The starting design was an 82-residue helical minibinder directed against a bacterial RloB-like protein.

Target sequence: MNIYFLVEGKRTEKKVYPKWLSFLIPKLKRVNTHNQIENNNYYIFSANGFPSLLHNHLPNSVSDINEHSNFDYFVICIDGDDEGVENRRNEITDFMTENEIILNSETKIEIIVQNKCFETWFLGNPKLFKQNPQSESMKEFNQFYNVKTDDPELMEKPIDFDASTSIYHSKYLQEIFWERNINYSKNNPTEVIEEYFVNELIKRNEETGHLKSFKYFIDFCSKIRKETEK

Starting binder sequence: MSLYERIIDLDRAFRRDPDRDRDRDINDLRDLTRAYLNSLSDSQISPRMRQQIQQGLDDLDEGETDPEDLIRYLIFLVRQIQ

This is the structural model for those sequences.
């Protein structure tokens, strides 16, 4: 089993996905170059945001995969943002069709959409919340939309918030970590890289049905894990 | 013109004129926002607001993939300081 991962961002995705894959698919080992793939390996390449992923990195990744013919999956991990899961998938497949970017017949494509962004999944861990939050910003976030009880993937932004919904989710998460004195950043995604954190997100989905785009990723990882254990 | 007024004027130009050099404007807004944040005493800004703005500035310095969206958020926070 060999996988080529193309992820949207250089910081959070490049740091979190390797840790999560080590917990979810323990036999799948990282290699540093796409031509070092042998058996039960993955290579991970980070784009520089979605437009660059689509126009620059996607064609190059398909070229690398086709040259090697030893990849079972090409997995693309991107934020849904305000477009949604299906529209983001369609943007990628339509771009490939329109530009004659053809993946070899031996490699399956899988498009993992982080709805609405990667931080949206992290908001699903109910163990991060203080019982009595003290900051006014944390109280305002919680009063507008309580992610401890309501599905973070359904959260919209306030009308007067002058940035994207993805930024709103990211700043909500930062406030939760700040309230806990946890030093989280995109370059140091502490707590989120721990095995217990992934397990709390799996538990949240199992108990509530929340985090449906995260479940899609977990179901994919479970399938791959079974294949690596054969 | 105060640092605040310079930020607001540049932000207005940035949003309204598609012919501007967007990378330069983002860098100038970042630098003005940093200078403005450093000019504020602890009585003018809460510790948490200072940290929120500083985190955004650090993210811009480290190569944010969507710097335009992040600069919009920082200006949103700056407007709340007054």
């Amino acid at each position: 089993m060999n996988i080529y991962f193309l992820v949207e961002g250089k910081r959070t995705e490049k740091k979190v996905y390797p840790k999560w894959l080590s917990f979810l698919i323990p036999k799948l080992k990282r290699v540093n170059t796409h031509n070092q793939i042998e058996n039960n390996n993955y290579y991970i390449f980070s784009a520089n945001g979605f437009p660059s992923l689509l126009h620059n990195h996607l064609p190059n990744s398909v070229s690398d995969i086709n040259e090697h013919s030893n990849f079972d999956y090409f997995v693309i991990c991107i934020d849904g943002d305000d477009e949604g899961v299906e529209n983001r998938r369609n943007e990628i497949t339509d771009f490939m069709t329109e530009n004659e970017i053809i993946l070899n017949s031996e490699t399956k494509i899988e498009i993992i959409v982080q709805n609405k962004c990667f931080e949206t999944w992290f908001l699903g861990n109910p163990k991060l919340f203080k019982q009595n939050p003290q900051s006014e910003s944390m109280k305002e976030f919680n009063q507008f939309y309580n992610v401890k009880t309501d599905d973070p993937e359904l959260m919209e932004k306030p009308i007067d918030f002058d940035a994207s919904t993805s930024i709103y989710h990211s700043k909500y998460l930062q406030e939760i970590f700040w309230e806990r004195n946890i030093n989280y950043s995109k370059n140091n995604p502490t707590e989120v890289i721990e095995e217990y954190f992934v397990n709390e997100l799996i538990k949240r989905n199992e108990e509530t049905g929340h985090l449906k785009s995260f479940k899609y990723f977990i179901d994919f990882c479970s399938k791959i894990r079974k294949e690596t254990e054969k | 013109m105060s640092l605040y007024e310079r930020i607001i004027d540049l932000d207005r130009a940035f949003r309204r004129d598609p012919d501007r050099d967007r990378d330069r404007d983002i860098n100038d807004l970042r630098d003005l926002t940093r200078a403005y944040l450093n000019s504020l005493s602890d009585s003018q800004i809460s510790p948490r607001m200072r940290q929120q703005i500083q985190q955004g500035l650090d993210d811009l310095d480290e190569g944010e993939t969507d710097p335009e969206d992040l600069i919009r958020y920082l200006i949103f926070l700056v407007r709340q300081i007054q």

All structures and binding effects described here were predicted by computation, and none was measured in a laboratory.

The binder engaged the target mainly through helices 3 and 4. On helix 3, Arg48, Gln51 and Gln52 met target Glu175 and Trp178, while Asp59 and Glu62 joined Glu64 of the following loop in salt bridges to target Arg11. On helix 4, Asp69, Tyr73 and Phe76 covered the target loop from Phe161 to Ser164 and the adjoining helix. Binder Arg15 reached from helix 1 to target Asp162. Each mutant was made from, and compared with, the best design so far, termed the template. All edits refer to the binder.

## Mutant 1

For p.Gln51Phe + p.Phe76His, the predicted effect on binding was destabilizing. On helix 3, Phe51 rested against target Trp178 but could not keep the glutamine's hydrogen bond to it. On helix 4, the smaller His76 retained target Phe161 and lost Asp162. Either loss could have contributed, and contacts from the binder loop also shifted.

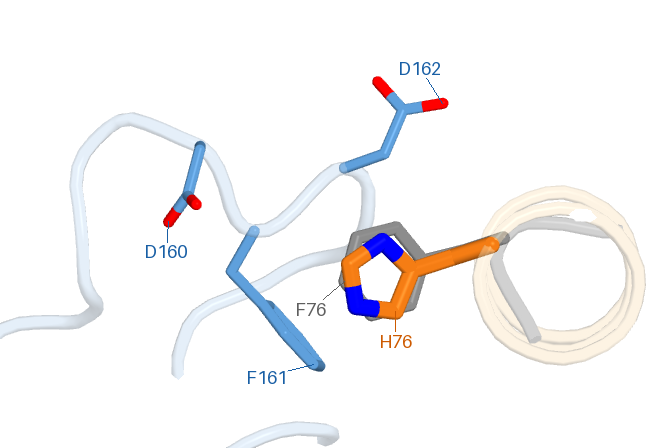
The p.Phe76His edit beside target Asp160, Phe161 and Asp162, with the old side chain in gray, the new one in orange and target residues in blue. The close-ups each come from a single predicted structure, whose polar contacts are dashed; the description keeps to bonds found in a majority of the models.

## Mutant 2

In the p.Gln55Tyr + p.Phe76Asn mutant, the binder's modelled hold on the target was far weaker. Gln55 on helix 3 had only grazed target Gln174 and Tyr184, whereas binder Phe76 had lain against target Phe161 and Asp162. No reliable complex emerged, so removal of that aromatic ring was only a plausible cause.

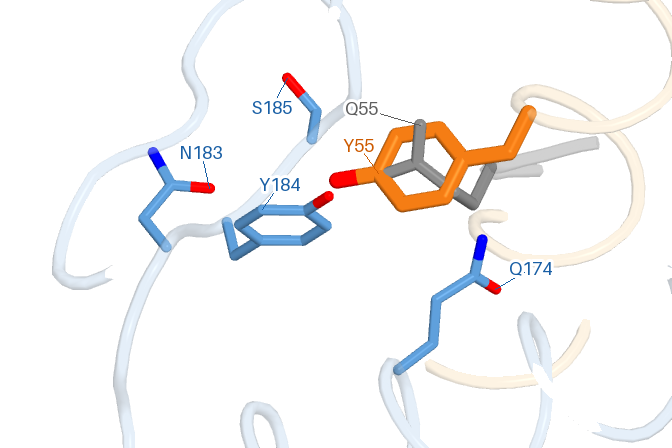
The p.Gln55Tyr edit near target Gln174 and Tyr184.

## Mutant 3

The expectation for p.Arg48Tyr + p.Thr65Ile was greatly weakened binding. Binder Arg48 had paired with target Glu175 and leaned on Trp178, and Thr65 in the binder loop had touched target Asn48 and Gly49. The mutant could not be placed with confidence, perhaps because tyrosine lacked the charge needed for the salt bridge.

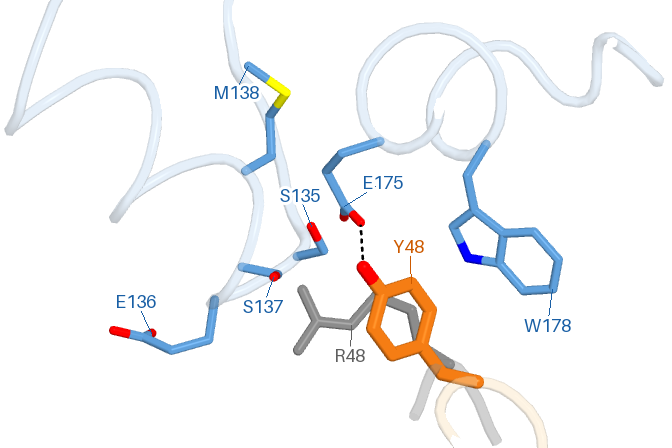
The p.Arg48Tyr edit with target Ser137, Glu175 and Trp178.

## Mutant 4

The p.Gln52Asn + p.Arg72His edits severely compromised predicted affinity. Binder Gln52 had hydrogen-bonded to target Glu175, while Arg72 on helix 4 had scarcely reached target Asp162. Asparagine, one methylene shorter than glutamine, may have fallen short of its partner, but the binding geometry was too uncertain to confirm this.

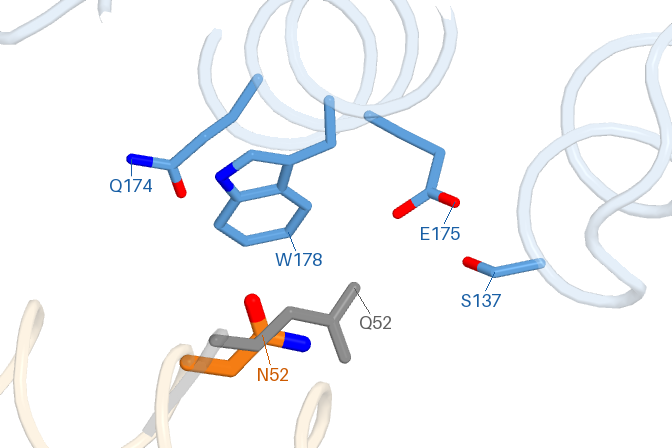
The p.Gln52Asn edit among target Ser137, Gln174, Glu175 and Trp178.

## Mutant 5

The p.Asp69Glu + p.Tyr73Ile pair was computed to be strongly destabilizing for binding. Binder Asp69 had hydrogen-bonded to the backbone and side chain of target Ser164, and binder Tyr73 had packed against target Phe161, Ile167 and Lys171. Lengthening the acid and removing the ring left no dependable pose, and their effects could not be separated.

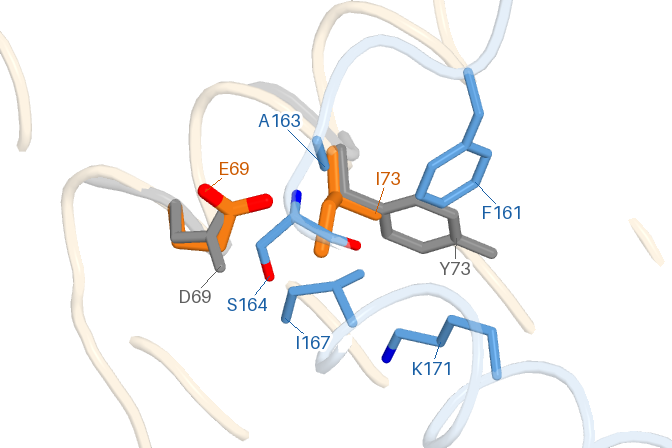
The p.Asp69Glu + p.Tyr73Ile mutant laid onto the template's pose, with target Phe161, Ser164, Ile167 and Lys171.

## Mutant 6

With p.Gln55Phe + p.Asp69Lys, the predicted grip on the target was much weaker. Binder Gln55 had made only marginal contact, but Lys69 put a long cation where a short hydrogen-bond acceptor had met target Ser164. That mismatch seemed the likelier cause, although no trustworthy complex was available to inspect.

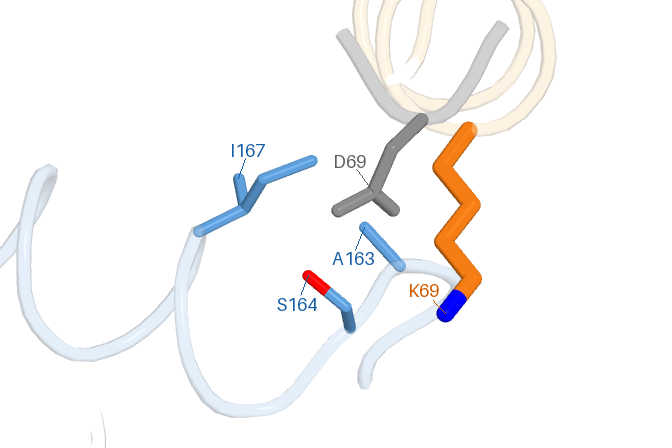
The p.Asp69Lys edit beside target Ala163, Ser164 and Ile167.

## Mutant 7

On its own, p.Asp69Ala was expected to weaken binding sharply. Alanine removed the carboxylate that had engaged target Ser164, and the binder no longer had a well-defined placement. Because this edit added neither bulk nor positive charge, the result suggested that the aspartate's own interactions anchored helix 4 to the target loop.

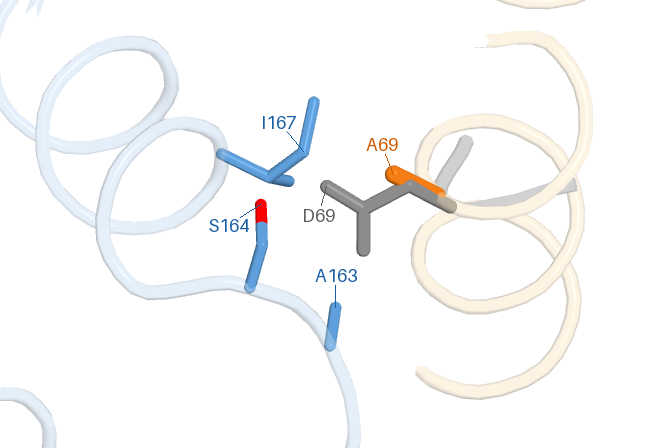
The p.Asp69Ala edit with target Ala163, Ser164 and Ile167.

## Mutant 8

The p.Leu70Ile + p.Tyr73Ile edits caused a large loss of computed affinity, and the bound arrangement was unresolved. Binder Leu70 had only brushed target Ile167 and Lys171, against which binder Tyr73 had packed. Both edits put β-branched residues in helix 4, which may have disturbed it in addition to removing the aromatic surface.

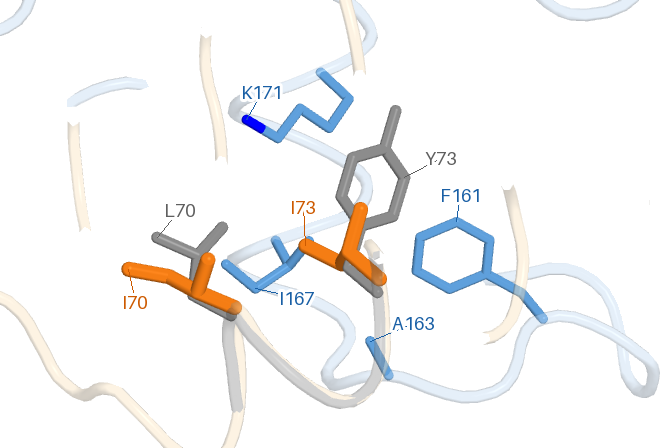
The p.Leu70Ile + p.Tyr73Ile mutant superposed on the template's pose, with target Phe161, Ile167 and Lys171.

## Mutant 9

The p.Leu70Glu edit was predicted to destabilize binding. Glu70 gained a salt bridge to target Lys171, but those from binder Asp59 to target Arg11 and from binder Glu64 to target Lys186 disappeared amid other nearby shifts. The new ion pair may not have repaid these losses and the cost of stripping water from a carboxylate.

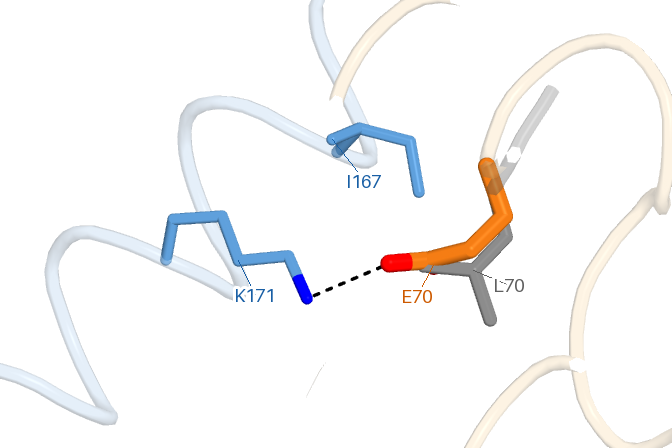
The p.Leu70Glu edit near target Ile167 and Lys171.

## Mutant 10

In the p.Leu70His + p.Phe76Trp mutant, the modelled hold on the target was stronger. His70 settled against target Ile167, which leucine had only skimmed. Trp76 preserved the packing on target Phe161 and Asp162 and added a hydrogen bond to the Asp160 backbone, its indole NH offering a donor that phenylalanine lacked. Binder Asp59 also switched from target Arg11 to Lys171, and binder Arg72 came to rest on target Ala163. Neither edit could be credited alone, and both entered the template.

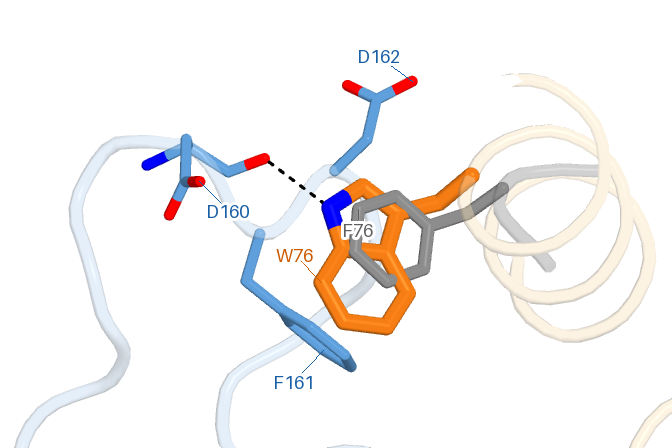
The p.Phe76Trp edit beside target Asp160, Phe161 and Asp162.

## Mutant 11

The prediction for p.Tyr73Ile was far weaker binding, with no credible pose. Isoleucine presumably could not span target Phe161, Ile167 and Lys171 as the broad tyrosine ring had. Isolated here, the edit appeared sufficient to explain mutants 5 and 8, without showing that their other edits were harmless.

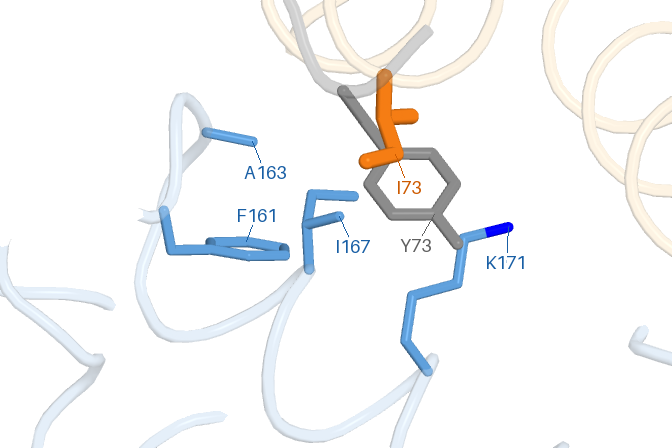
The p.Tyr73Ile edit among target Phe161, Ala163, Ile167 and Lys171.

## Mutant 12

The p.Gln51Leu + p.Arg72Asp edits compromised predicted affinity. Leu51 lost the hydrogen bond to target Trp178 and made little contact in its place. Asp72 still touched target Ala163, but the salt bridge between binder Arg15 and target Asp162 was lost. A new negative charge beside this acidic loop may have been unfavorable, as may the loss of the amide at binder position 51.

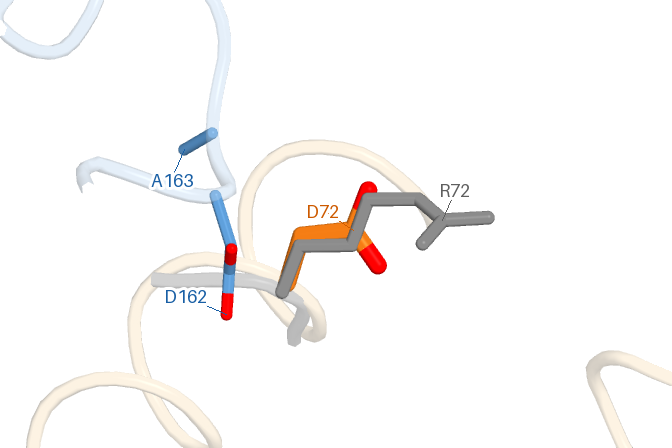
The p.Arg72Asp edit near target Asp162 and Ala163.

## Mutant 13

For p.Glu62Asp, the computed effect on binding was about neutral. Asp62 gave up a hydrogen bond to target Asn187 but kept the salt bridge to Arg11 and packed against it. Charge therefore seemed to matter more than length at this end of helix 3. The template retained Glu62.

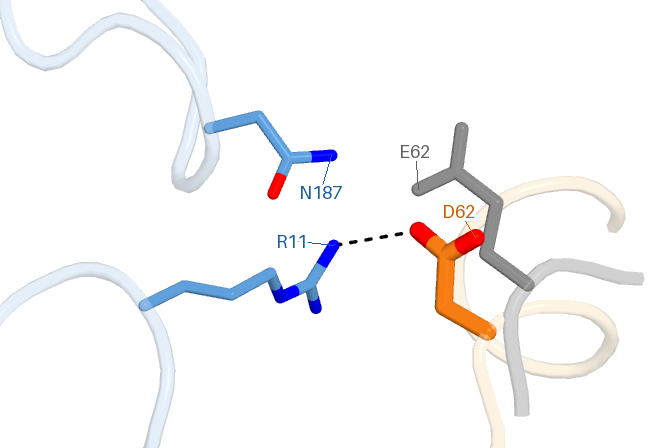
The p.Glu62Asp edit with target Arg11 and Asn187.

## Mutant 14

With p.Gln80Arg, the binder was predicted to hold the target more firmly. Gln80, near the end of helix 4, had made no persistent contact, whereas the longer, positively charged arginine formed a salt bridge with target Glu140. The gain probably came from extending the interface without giving up an existing contact. Arg80 was carried into the template.

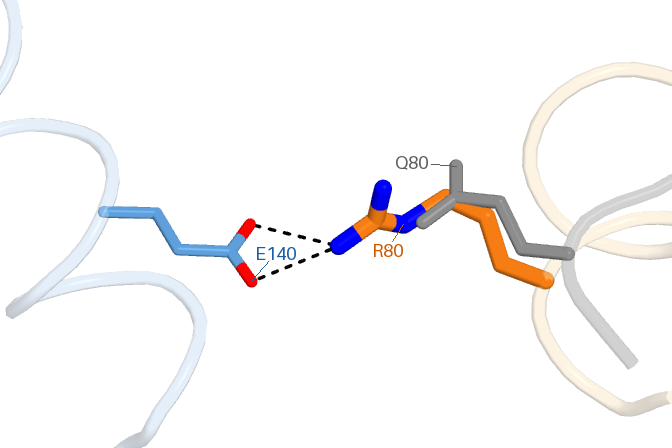
The p.Gln80Arg edit beside target Glu140.

## Mutant 15

Together, p.Arg48Met + p.Glu64Arg were expected to weaken binding greatly. Met48 could not reproduce the salt bridge to target Glu175, and Arg64 reversed a charge that had sat against target Lys10 and Arg11. Lost attraction and new repulsion were both plausible, but the complex could not be modelled reliably.

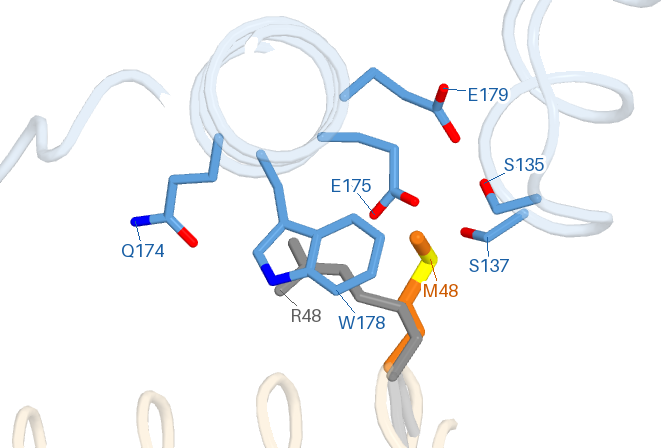
The p.Arg48Met edit near target Glu175, Trp178 and Glu179.

## Mutant 16

The p.Arg72Asn edit essentially spared predicted affinity. Asn72 lay against target Ala163 as arginine had, suggesting that this position needed neither a long side chain nor a positive charge. The template kept Arg72.

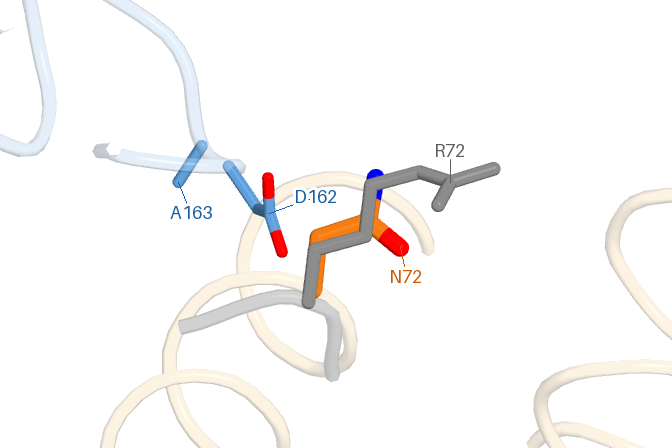
The p.Arg72Asn edit with target Asp162 and Ala163.

## Mutant 17

The p.Asp59Glu + p.Glu64Gln pair was computed to be stabilizing for binding. The longer Glu59 kept the salt bridge to target Lys171 and added a hydrogen bond to target Gln174, which binder Gln55 now also bonded. In the loop, Gln64 lost the salt bridge to target Arg11 and the packing on Lys10. The new helix 3 bonds may have outweighed those losses, although neither edit was tested alone. Both were carried forward.

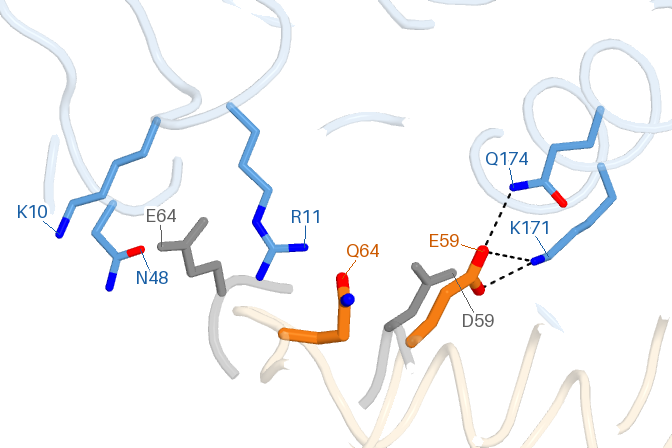
The p.Asp59Glu + p.Glu64Gln edits with target Lys10, Arg11, Lys171 and Gln174.

## Final design and interface preferences

The best design overall was mutant 17, which carried p.Asp59Glu + p.Glu64Gln + p.Leu70His + p.Phe76Trp + p.Gln80Arg. Its predicted binding was far better than that of the starting design, and its interface was modelled with confidence.

Final binder sequence: MSLYERIIDLDRAFRRDPDRDRDRDINDLRDLTRAYLNSLSDSQISPRMRQQIQQGLDELDEGQTDPEDHIRYLIWLVRRIQ

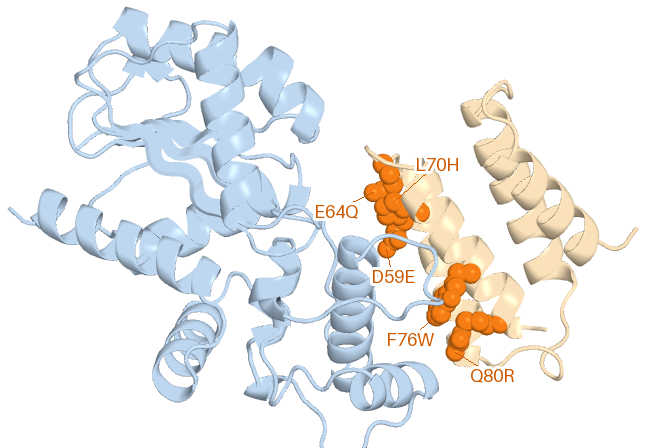
The whole final complex, with the target in pale blue, the binder in pale orange and side chains that differ from the start as orange spheres.

On binder helix 4, the predictions favored a short acid at position 69 to bond with target Ser164, and an aromatic ring at 73 to cover target Phe161, Ile167 and Lys171. Single edits supported both, along with a long cation at 80 facing target Glu140. A large aromatic hydrogen-bond donor at 76 and histidine at 70 were favored as a pair.

On binder helix 3, where the evidence came mostly from combined edits, the predictions favored polar side chains with reach. These were arginine at 48 and glutamines at 51 and 52 for target Glu175 and Trp178, glutamine at 55 for target Gln174, and glutamate at 59 for target Lys171 and Gln174. Either acid served at binder position 62 opposite target Arg11. Elsewhere on the binder, neutral amides were tolerated at 72 and, alongside Glu59, at 64.

The predictions argued most directly against truncating binder Asp69, replacing Tyr73 with isoleucine, or placing glutamate at 70 despite the salt bridge it offered. Less directly, they disfavored shrinking binder residue 52 or 76, making 51 hydrophobic, removing the charge at 48, and setting like charges beside target Arg11 or Asp162.